An arginine projects from a helix of the target, a copper-binding protein from Pseudomonadota, amid loops that display prolines and a tryptophan. A minibinder of 73 residues and three helices meets this surface mainly through its first two helices. Every structure here is predicted, and every verdict on binding is computed from those structures rather than measured.

Target sequence: MFPMTHLRHTAAVVLASGLAGSALAHHGITGRYDASRPILISGIVTATTFSPPHPVLSVRVEQAKVADGQLGRPDEYFGPVSARPEDLGQVREVELSPVRMFYDLEAKVKPGDRVTLVALRNCLPPHQLRSTWIRLRDGEMLSYSRDWAPGVDGC

Starting binder: LSEERVIELEEAFEELLEQVWAFGSPKEFMDRLFDIYEAFMEDPSEESGEIFAESLEEIARDFAEFLAEAERQ

Predicted structure:
Amino acid sequence: MFPMTHLRHTAAVVLASGLAGSALAHHGITGRYDASRPILISGIVTATTFSPPHPVLSVRVEQAKVADGQLGRPDEYFGPVSARPEDLGQVREVELSPVRMFYDLEAKVKPGDRVTLVALRNCLPPHQLRSTWIRLRDGEMLSYSRDWAPGVDGC
Amino acid sequence: LSEERVIELEEAFEELLEQVWAFGSPKEFMDRLFDIYEAFMEDPSEESGEIFAESLEEIARDFAEFLAEAERQ
């Protein structure tokens, strides 16, 4: 409590005062993410943003079938990876962890690239998608060990 | 380490990261922020949370001094 007093000249008040589900910007990379229903997001990147608080990829989803092989970080999930039928053909934004390896993707990922992500859905509005794993167009896989507090039991 | 405490620490980290980025992303401060965040998230215990909080405060003080010097130039 006291350590936060020195750091929170402005930002903590803003986050504490926000109405659930109405914020335009997503602050924080923690939340209650549903690890019981990991979501396949595979398709073509349509936009990228590498400004804080985290990288964001917009992906037009082209794959609805889950292929065999490594997808995501299965030892951290409590259910099978699956595609959502409503995502097919739609653009979905997926947040990546705010770590050096994912910010470095600015040099490697461009609109038009095919990528594969396994995302967890935040249980709280606005239900943003978050991934700690990506497979790039050349097959390279980047994996960040863990973000805090994915939802263990789901929502 | 409590979920509530982790959220507080991450919000403080994100706020400082946003400030550093908005100034122009000076590499020293960006690297320090990534280093402490990644170290904390590898082992999010009460001890590592205290170290992370202390490191955030140190970076914030150093950044405030950096900004003050830049404004005098």
């Amino acid at each position: 409590m006291f350590p936060m007093t020195h750091l929170r000249h402005t930002a903590a008040v803003v986050l504490a005062s926000g109405l659930a589900g109405s914020a335009l910007a997503h602050h924080g990379i923690t939340g209650r993410y549903d690890a019981s229903r990991p979501i396949l997001i595979s398709g073509i990147v349509t936009a990228t943003t590498f400004s804080p608080p985290h990288p964001v990829l917009s992906v037009r989803v082209e794959q609805a079938k889950v292929a065999d092989g490594q997808l995501g970080r299965p030892d951290e999930y409590f259910g099978p990876v699956s595609a959502r039928p409503e995502d097919l053909g739609q653009v979905r934004e997926v947040e990546l962890s705010p770590v050096r390896m994912f910010y470095d993707l600015e040099a490697k990922v461009k609109p038009g690239d095919r990528v594969t992500l396994v995302a967890l859905r935040n249980c709280l509005p606005p239900h943003q998608l978050r991934s700690t794993w990506i497979r790039l167009r050349d097959g390279e896989m980047l994996s960040y060990s863990r973000d805090w507090a994915p939802g263990v039991d789901g929502c | 380490l409590s979920e509530e405490r982790v959220i507080e620490l991450e919000e403080a980290f994100e706020e400082l990261l946003e400030q550093v980025w908005a100034f122009g992303s000076p590499k020293e401060f960006m690297d320090r922020l990534f280093d402490i965040y990644e170290a904390f998230m590898e082992d999010p215990s009460e001890e590592s949370g205290e170290i992370f909080a202390e490191s955030l405060e140190e970076i914030a003080r150093d950044f405030a001094e950096f900004l003050a010097e830049a404004e005098r130039q």

The arginine is the target's Arg100, which starts out in salt bridges with the binder's Asp31, Asp35 and Glu38. Each candidate is made from, and compared with, the parent, meaning the best design so far.

The first candidate is F13Y, on helix 1, where the binder's Phe13 rests against target Pro98. Owing to this swap, the modelled complex strengthens. Tyrosine keeps the proline contact and, in a shifted pose, adds a hydrogen bond to that residue's backbone, probably anchoring a ring that already fits. Binder Glu3 also gains a salt bridge with target Arg32. F13Y is carried forward.

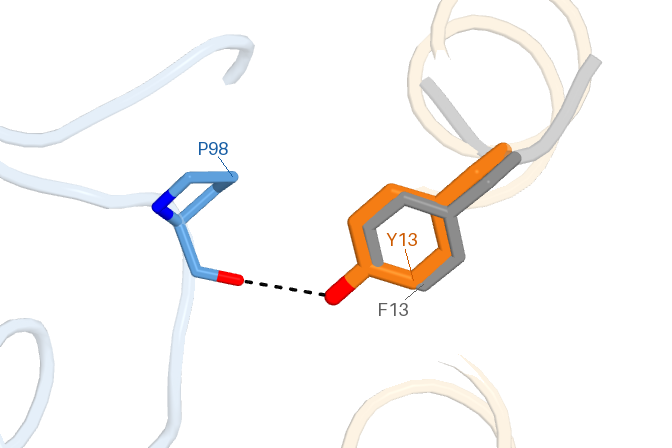
F13Y beside target Pro98, with the old side chain gray, the new one orange and the target blue. Each close-up shows one of several predicted models, with close polar atoms joined by dashes; a bond that most other predictions lack is treated as absent in the text.

Next comes E18D+F34I. Binder Glu18 touches target Pro52, while Phe34, on the binder's second helix, lies against target Val99, Arg100 and Tyr103. Predicted affinity decreases relative to the parent, which is retained. The shorter aspartate only grazes target Pro52 and Pro53, and isoleucine reaches just Arg100. Losing the ring's broad coverage is a plausible cause, though either swap could contribute.

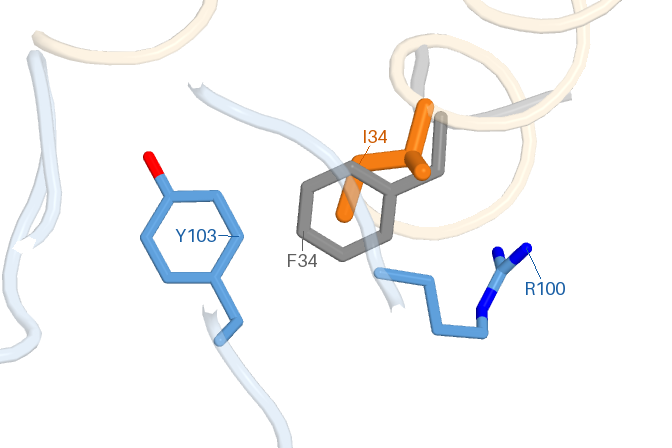
F34I near target Arg100 and Tyr103, with the old binder overlaid on the new pose.

F34D changes that same phenylalanine alone, putting an acid beside target Val99, Arg100 and Tyr103. In silico, affinity declines, and the swap is dropped. Aspartate touches Val99 and hydrogen-bonds to the Arg100 backbone, but leaves Tyr103, while binder Asp35 loses its salt bridge. Despite the nearby positive charge, this spot appears to need a large nonpolar group.

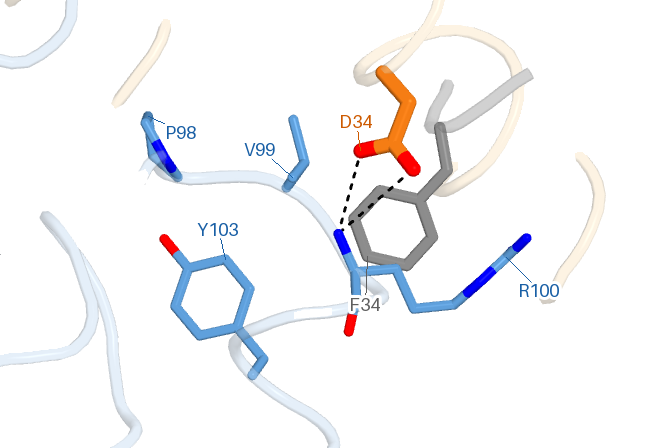
F34D among target Pro98, Val99, Arg100 and Tyr103.

M41L alters a helix 2 methionine that leans on target Arg146 and Trp148. This candidate's predicted affinity is higher, and it becomes the parent. Leucine settles against target Tyr144 and Trp148, and binder Glu10 also reaches that tryptophan as the pose adjusts. A compact, branched side chain may fit these aromatic rings better than flexible methionine.

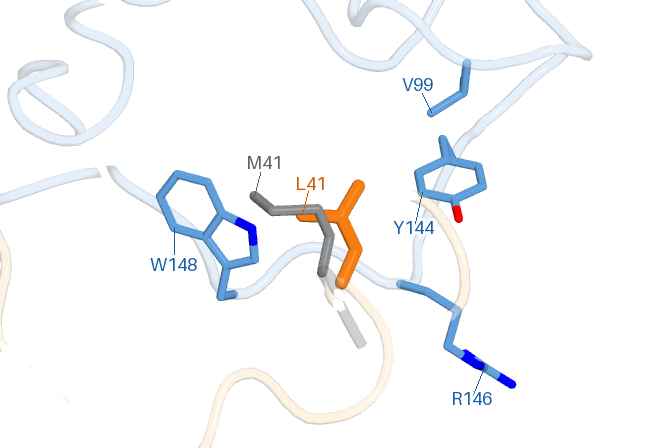
M41L with target Val99, Tyr144, Arg146 and Trp148.

E14M+P44M replaces binder Glu14, which touches target Pro53, and the binder's loop residue Pro44, which touches target Trp148. The pair leaves a far weaker binder in the prediction and is discarded. No reliable pose emerges, so contacts cannot explain the result. Removing a charge or loosening a proline-stiffened loop might each be responsible.

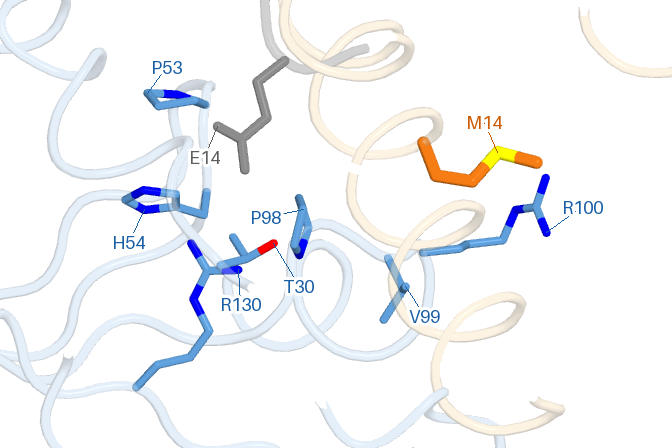
E14M laid onto the earlier pose, with target Thr30, Pro53, His54, Pro98, Val99, Arg100 and Arg130.

E38Q+L41E changes neighbors on helix 2. Binder Glu38 contacts target Val99 and Tyr144 and holds Arg100 by both a salt bridge and a backbone hydrogen bond; binder Leu41 meets target Tyr144 and Trp148. With these swaps, the modelled complex weakens greatly, so the parent stays. Glutamine finds no lasting partner, while the new glutamate lies against target Tyr144, Ser145 and Trp148. Both the broken ion pair and a charge placed against aromatic rings are likely costs.

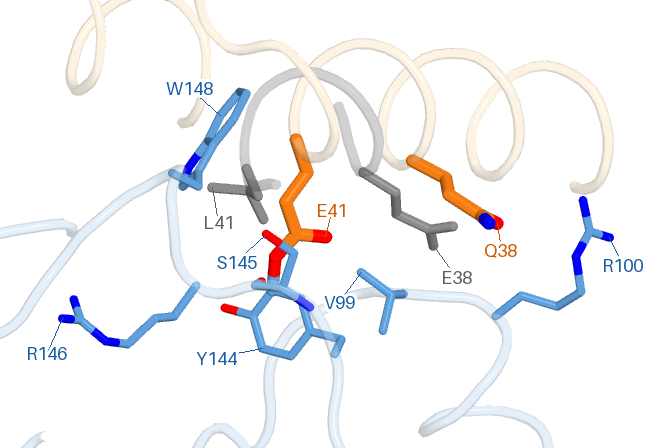
E38Q+L41E with target Val99, Arg100, Tyr144, Ser145, Arg146 and Trp148.

W21V+Y37F trims two binder aromatics: Trp21, which covers target Ser51 and Pro52, and Tyr37, which covers target Pro98 and Val99. Computed affinity falls against the parent, and neither swap is kept. Valine retains only Pro52, whereas phenylalanine preserves the tyrosine's packing. Binder Glu10 also slips off target Trp148. The loss could reflect the smaller side chain, the missing hydroxyl or the altered pose.

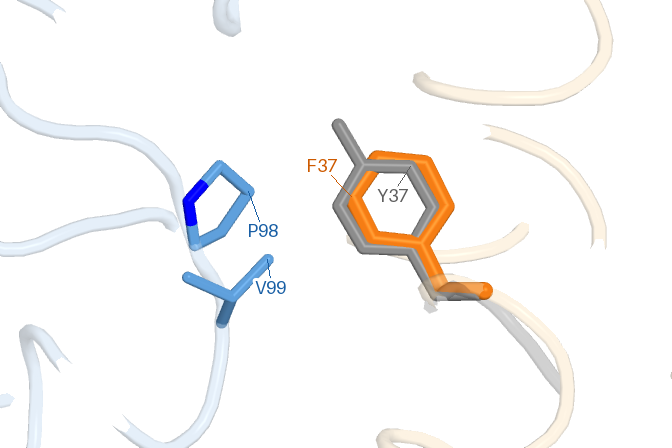
Y37F by target Pro98 and Val99, with the old binder overlaid on the new pose.

I7Y enlarges a helix 1 residue that only brushes target Thr30 and Gly31. In silico, affinity is on par with the parent, which stays in place. Tyrosine does rest on Thr30, but this apparently peripheral contact adds little.

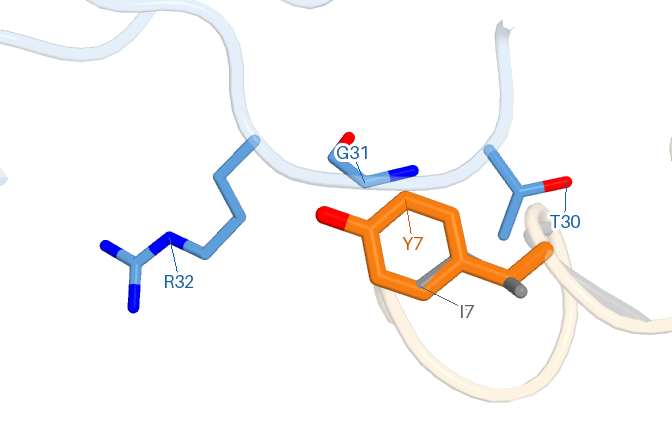
I7Y near target Thr30, Gly31 and Arg32, with the old binder superposed on the new pose.

E11D shortens a binder glutamate with no consistent target partner. Predicted affinity is about the same, and the swap is not adopted. Aspartate touches target His27 in a shifted pose, a reminder that a new contact need not bring a benefit.

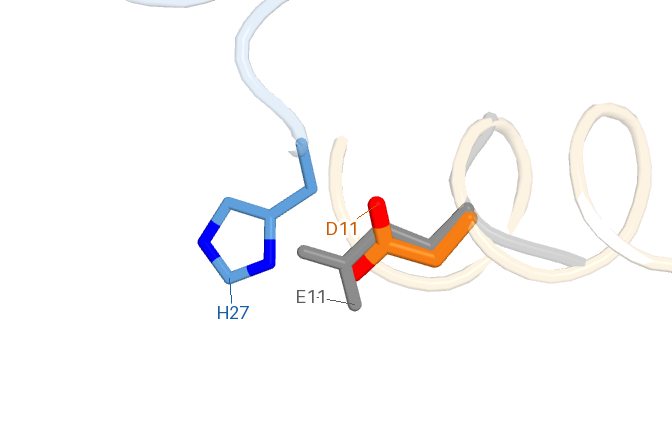
E11D beside target His27, with the old binder overlaid on the new pose.

F66L sits on helix 3, where the phenylalanine makes no regular contact with the target. It leaves a roughly equal binder in the prediction, so the parent stands. Leucine is likewise unengaged, and although binder Glu10 loses its packing against target Trp148, that seems to matter little.

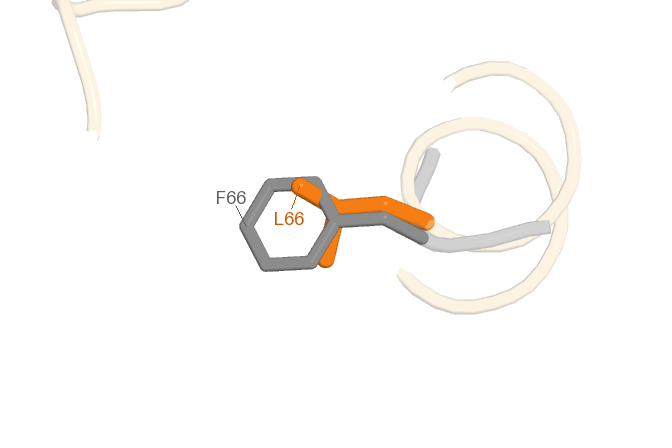
F66L with the old binder overlaid on the new pose and no target residue close enough to draw.

E38R+L41F reverses the binder's charge facing target Arg100 and enlarges the leucine beside target Tyr144 and Trp148. Owing to these swaps, the modelled complex weakens sharply, and both are rejected. The new arginine merely skims Tyr144, and binder Asp31 loses its backbone hydrogen bond to target Arg100. Phenylalanine keeps both aromatic partners. Repulsion between arginines is a natural suspect, though crowding by the ring cannot be excluded.

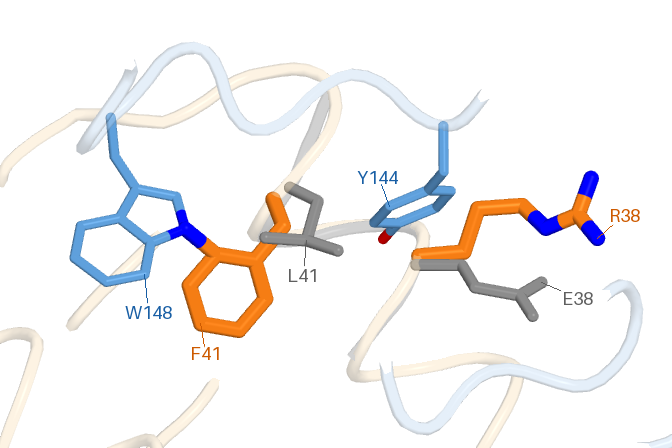
E38R+L41F by target Tyr144 and Trp148, with the old binder superposed on the new pose.

E10Q+W21G alters binder Glu10, hydrogen-bonded to target Thr30 and Trp148, and binder Trp21, lying over target Ser51 and Pro52. Predicted affinity increases, making this the new parent. Glutamine hydrogen-bonds to the backbone of target Trp148 and Ala149, while glycine hardly reaches Pro52. As the pose shifts, binder Glu3, Glu14 and Met30 gain target Pro150, Pro98 and Pro52, respectively. An amide can both donate and accept hydrogen bonds, which may suit this loop, and removing bulk may let the helix resettle. Neither swap can be credited alone.

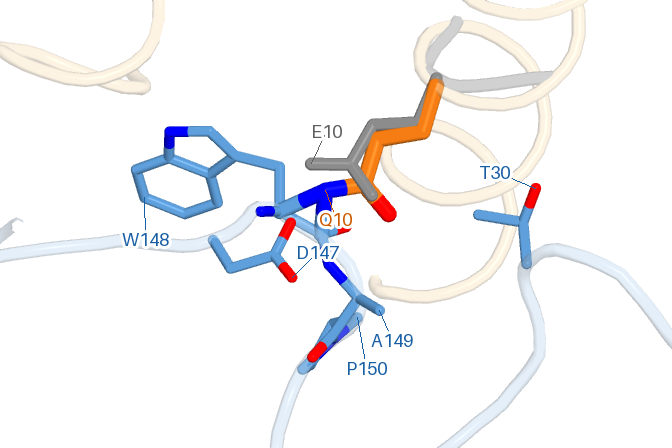
E10Q with target Thr30, Asp147, Trp148, Ala149 and Pro150, the old binder overlaid on the new pose.

G21D+L41V changes that glycine at the edge of target Pro52, along with the leucine now spanning target Tyr144, Arg146, Asp147 and Trp148. In silico, affinity declines, and the parent is kept. Aspartate meets Pro52, but valine reaches only Tyr144 and Trp148, and binder Glu14 loses a salt bridge with target Arg130. Valine may be too short, or the added acid may displace helix 1.

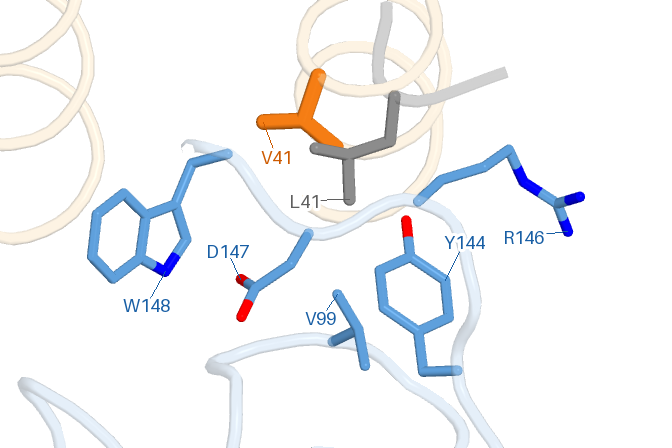
L41V among target Val99, Tyr144, Arg146, Asp147 and Trp148.

L17M+F63L involves binder Leu17, which rests on target Pro52 and Pro53, and binder Phe63, on helix 3 without a stable target contact. Expected affinity is higher than the parent's, and both swaps go forward. Methionine keeps the prolines and extends to target Tyr103, while the new leucine stays off the interface. Longer nonpolar reach is a plausible explanation, but an effect of F63L within the binder remains possible.

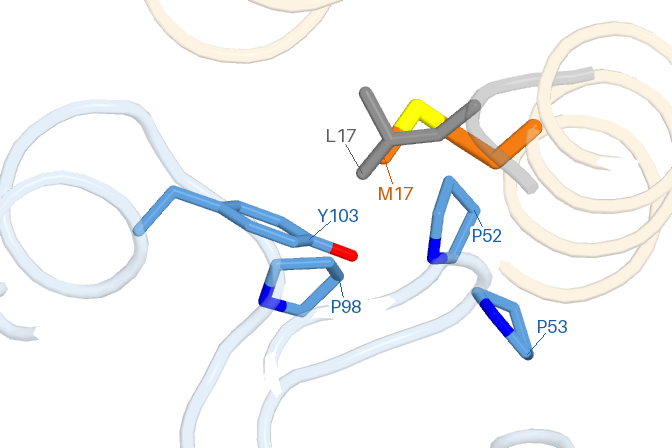
L17M with target Pro52, Pro53, Pro98 and Tyr103.

E38M+E71Y replaces the glutamate paired with target Arg100 and a helix 3 glutamate with no persistent target partner. It leaves a much weaker binder by prediction and is set aside. There is no trustworthy pose to inspect, but the result fits the other losses of binder Glu38, suggesting that its charge matters.

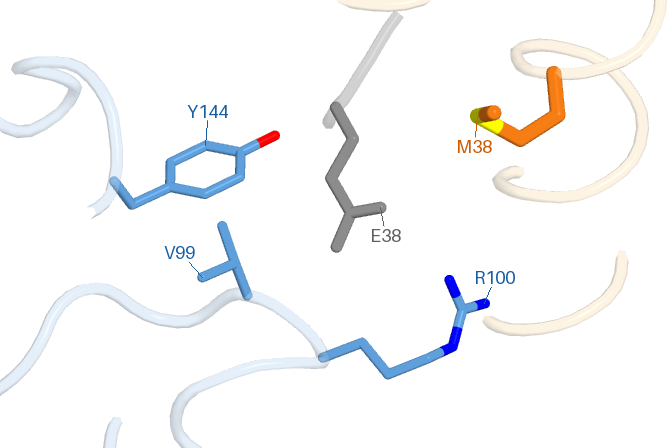
E38M laid onto the earlier pose, beside target Val99, Arg100 and Tyr144.

Y37W enlarges the binder tyrosine that covers target Pro98 and Val99 and now also hydrogen-bonds to Asp147. Through this single swap, the modelled complex weakens greatly, so tyrosine stays. Tryptophan abandons those partners for target Tyr144 and Trp148, and binder Met17, Asp31 and Glu38 all lose contacts. The larger ring probably cannot fit the original niche and pushes the binder out of register.

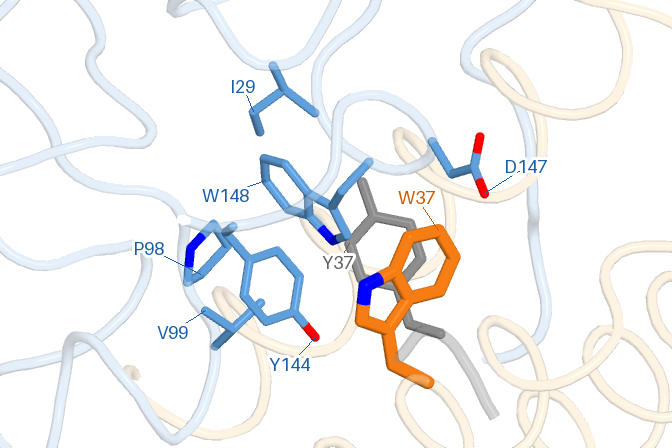
Y37W among target Ile29, Pro98, Val99, Tyr144, Asp147 and Trp148.

F23M changes a helix 1 phenylalanine that has no sustained contact with the target. Computed affinity is essentially maintained, and the parent is unchanged. Methionine finds no partner either, which likely explains the indifference.

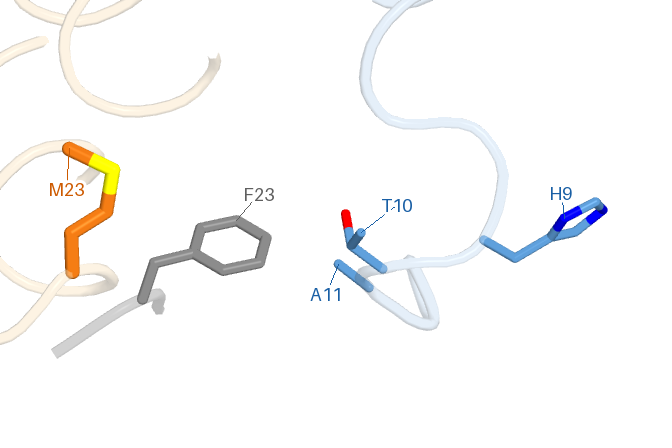
F23M with target His9, Thr10 and Ala11.

L67I+A70R alters two helix 3 positions, neither steadily touching the target. In silico, affinity is about level with the parent, and the swaps are not taken up. Both new side chains remain off the interface. Binder Glu38 loses its packing on target Tyr144, apparently at little cost.

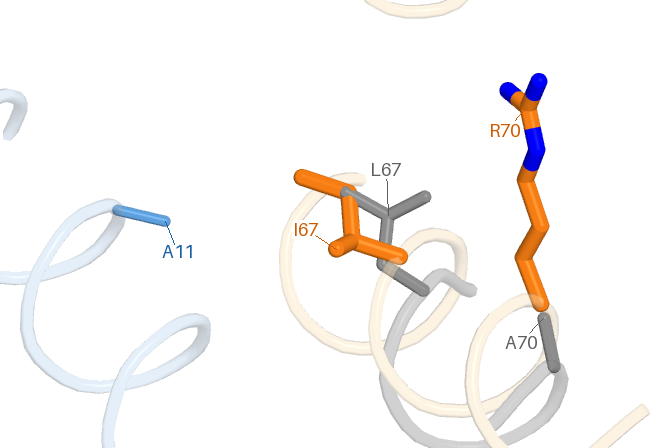
L67I+A70R with target Ala11, the old binder overlaid on the new pose.

The best design overall is therefore the L17M+F63L candidate, carrying E10Q+F13Y+L17M+W21G+M41L+F63L in all. It is predicted to bind far better than the start, with a confidently modelled interface.

Final binder: LSEERVIELQEAYEELMEQVGAFGSPKEFMDRLFDIYEAFLEDPSEESGEIFAESLEEIARDLAEFLAEAERQ

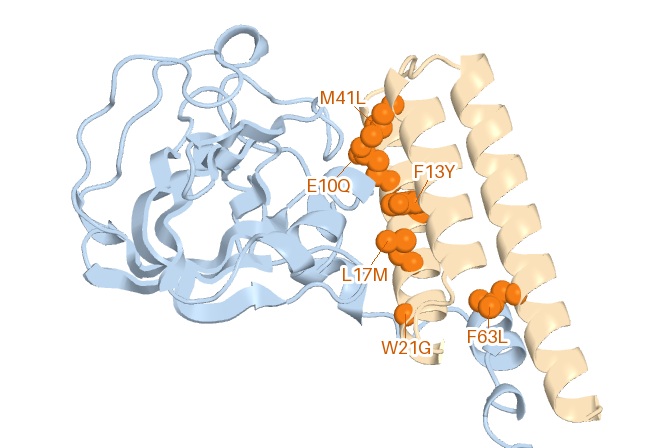
The final complex, with the target pale blue, the binder pale orange and side chains that differ from the start as orange spheres.

For this target, the predictions favor acids around Arg100, supplied by binder Asp31, Asp35 and Glu38. Every candidate lacking Glu38 fares far worse, although each carries a second swap. Beside these acids they favor aromatic rings of the proper size: binder Phe34 across target Val99, Arg100 and Tyr103, and binder Tyr13 and Tyr37 on target Pro98, hydrogen-bonded to its backbone and to target Asp147, respectively.

They also favor leucine at binder position 41, against the target loop bearing Tyr144. With less certainty, since these positions change only in pairs, they favor binder Met17 reaching from target Pro52 and Pro53 to Tyr103, binder Gln10 bonding to the backbone around target Asp147, binder Glu14 facing target Arg130, and glycine at binder position 21.

The changes to avoid in the binder are neutralizing or reversing Glu38, giving up the ring of Phe34 and enlarging Tyr37 to tryptophan. The swaps tried at its positions 7, 11, 23, 66, 67 and 70 make little predicted difference.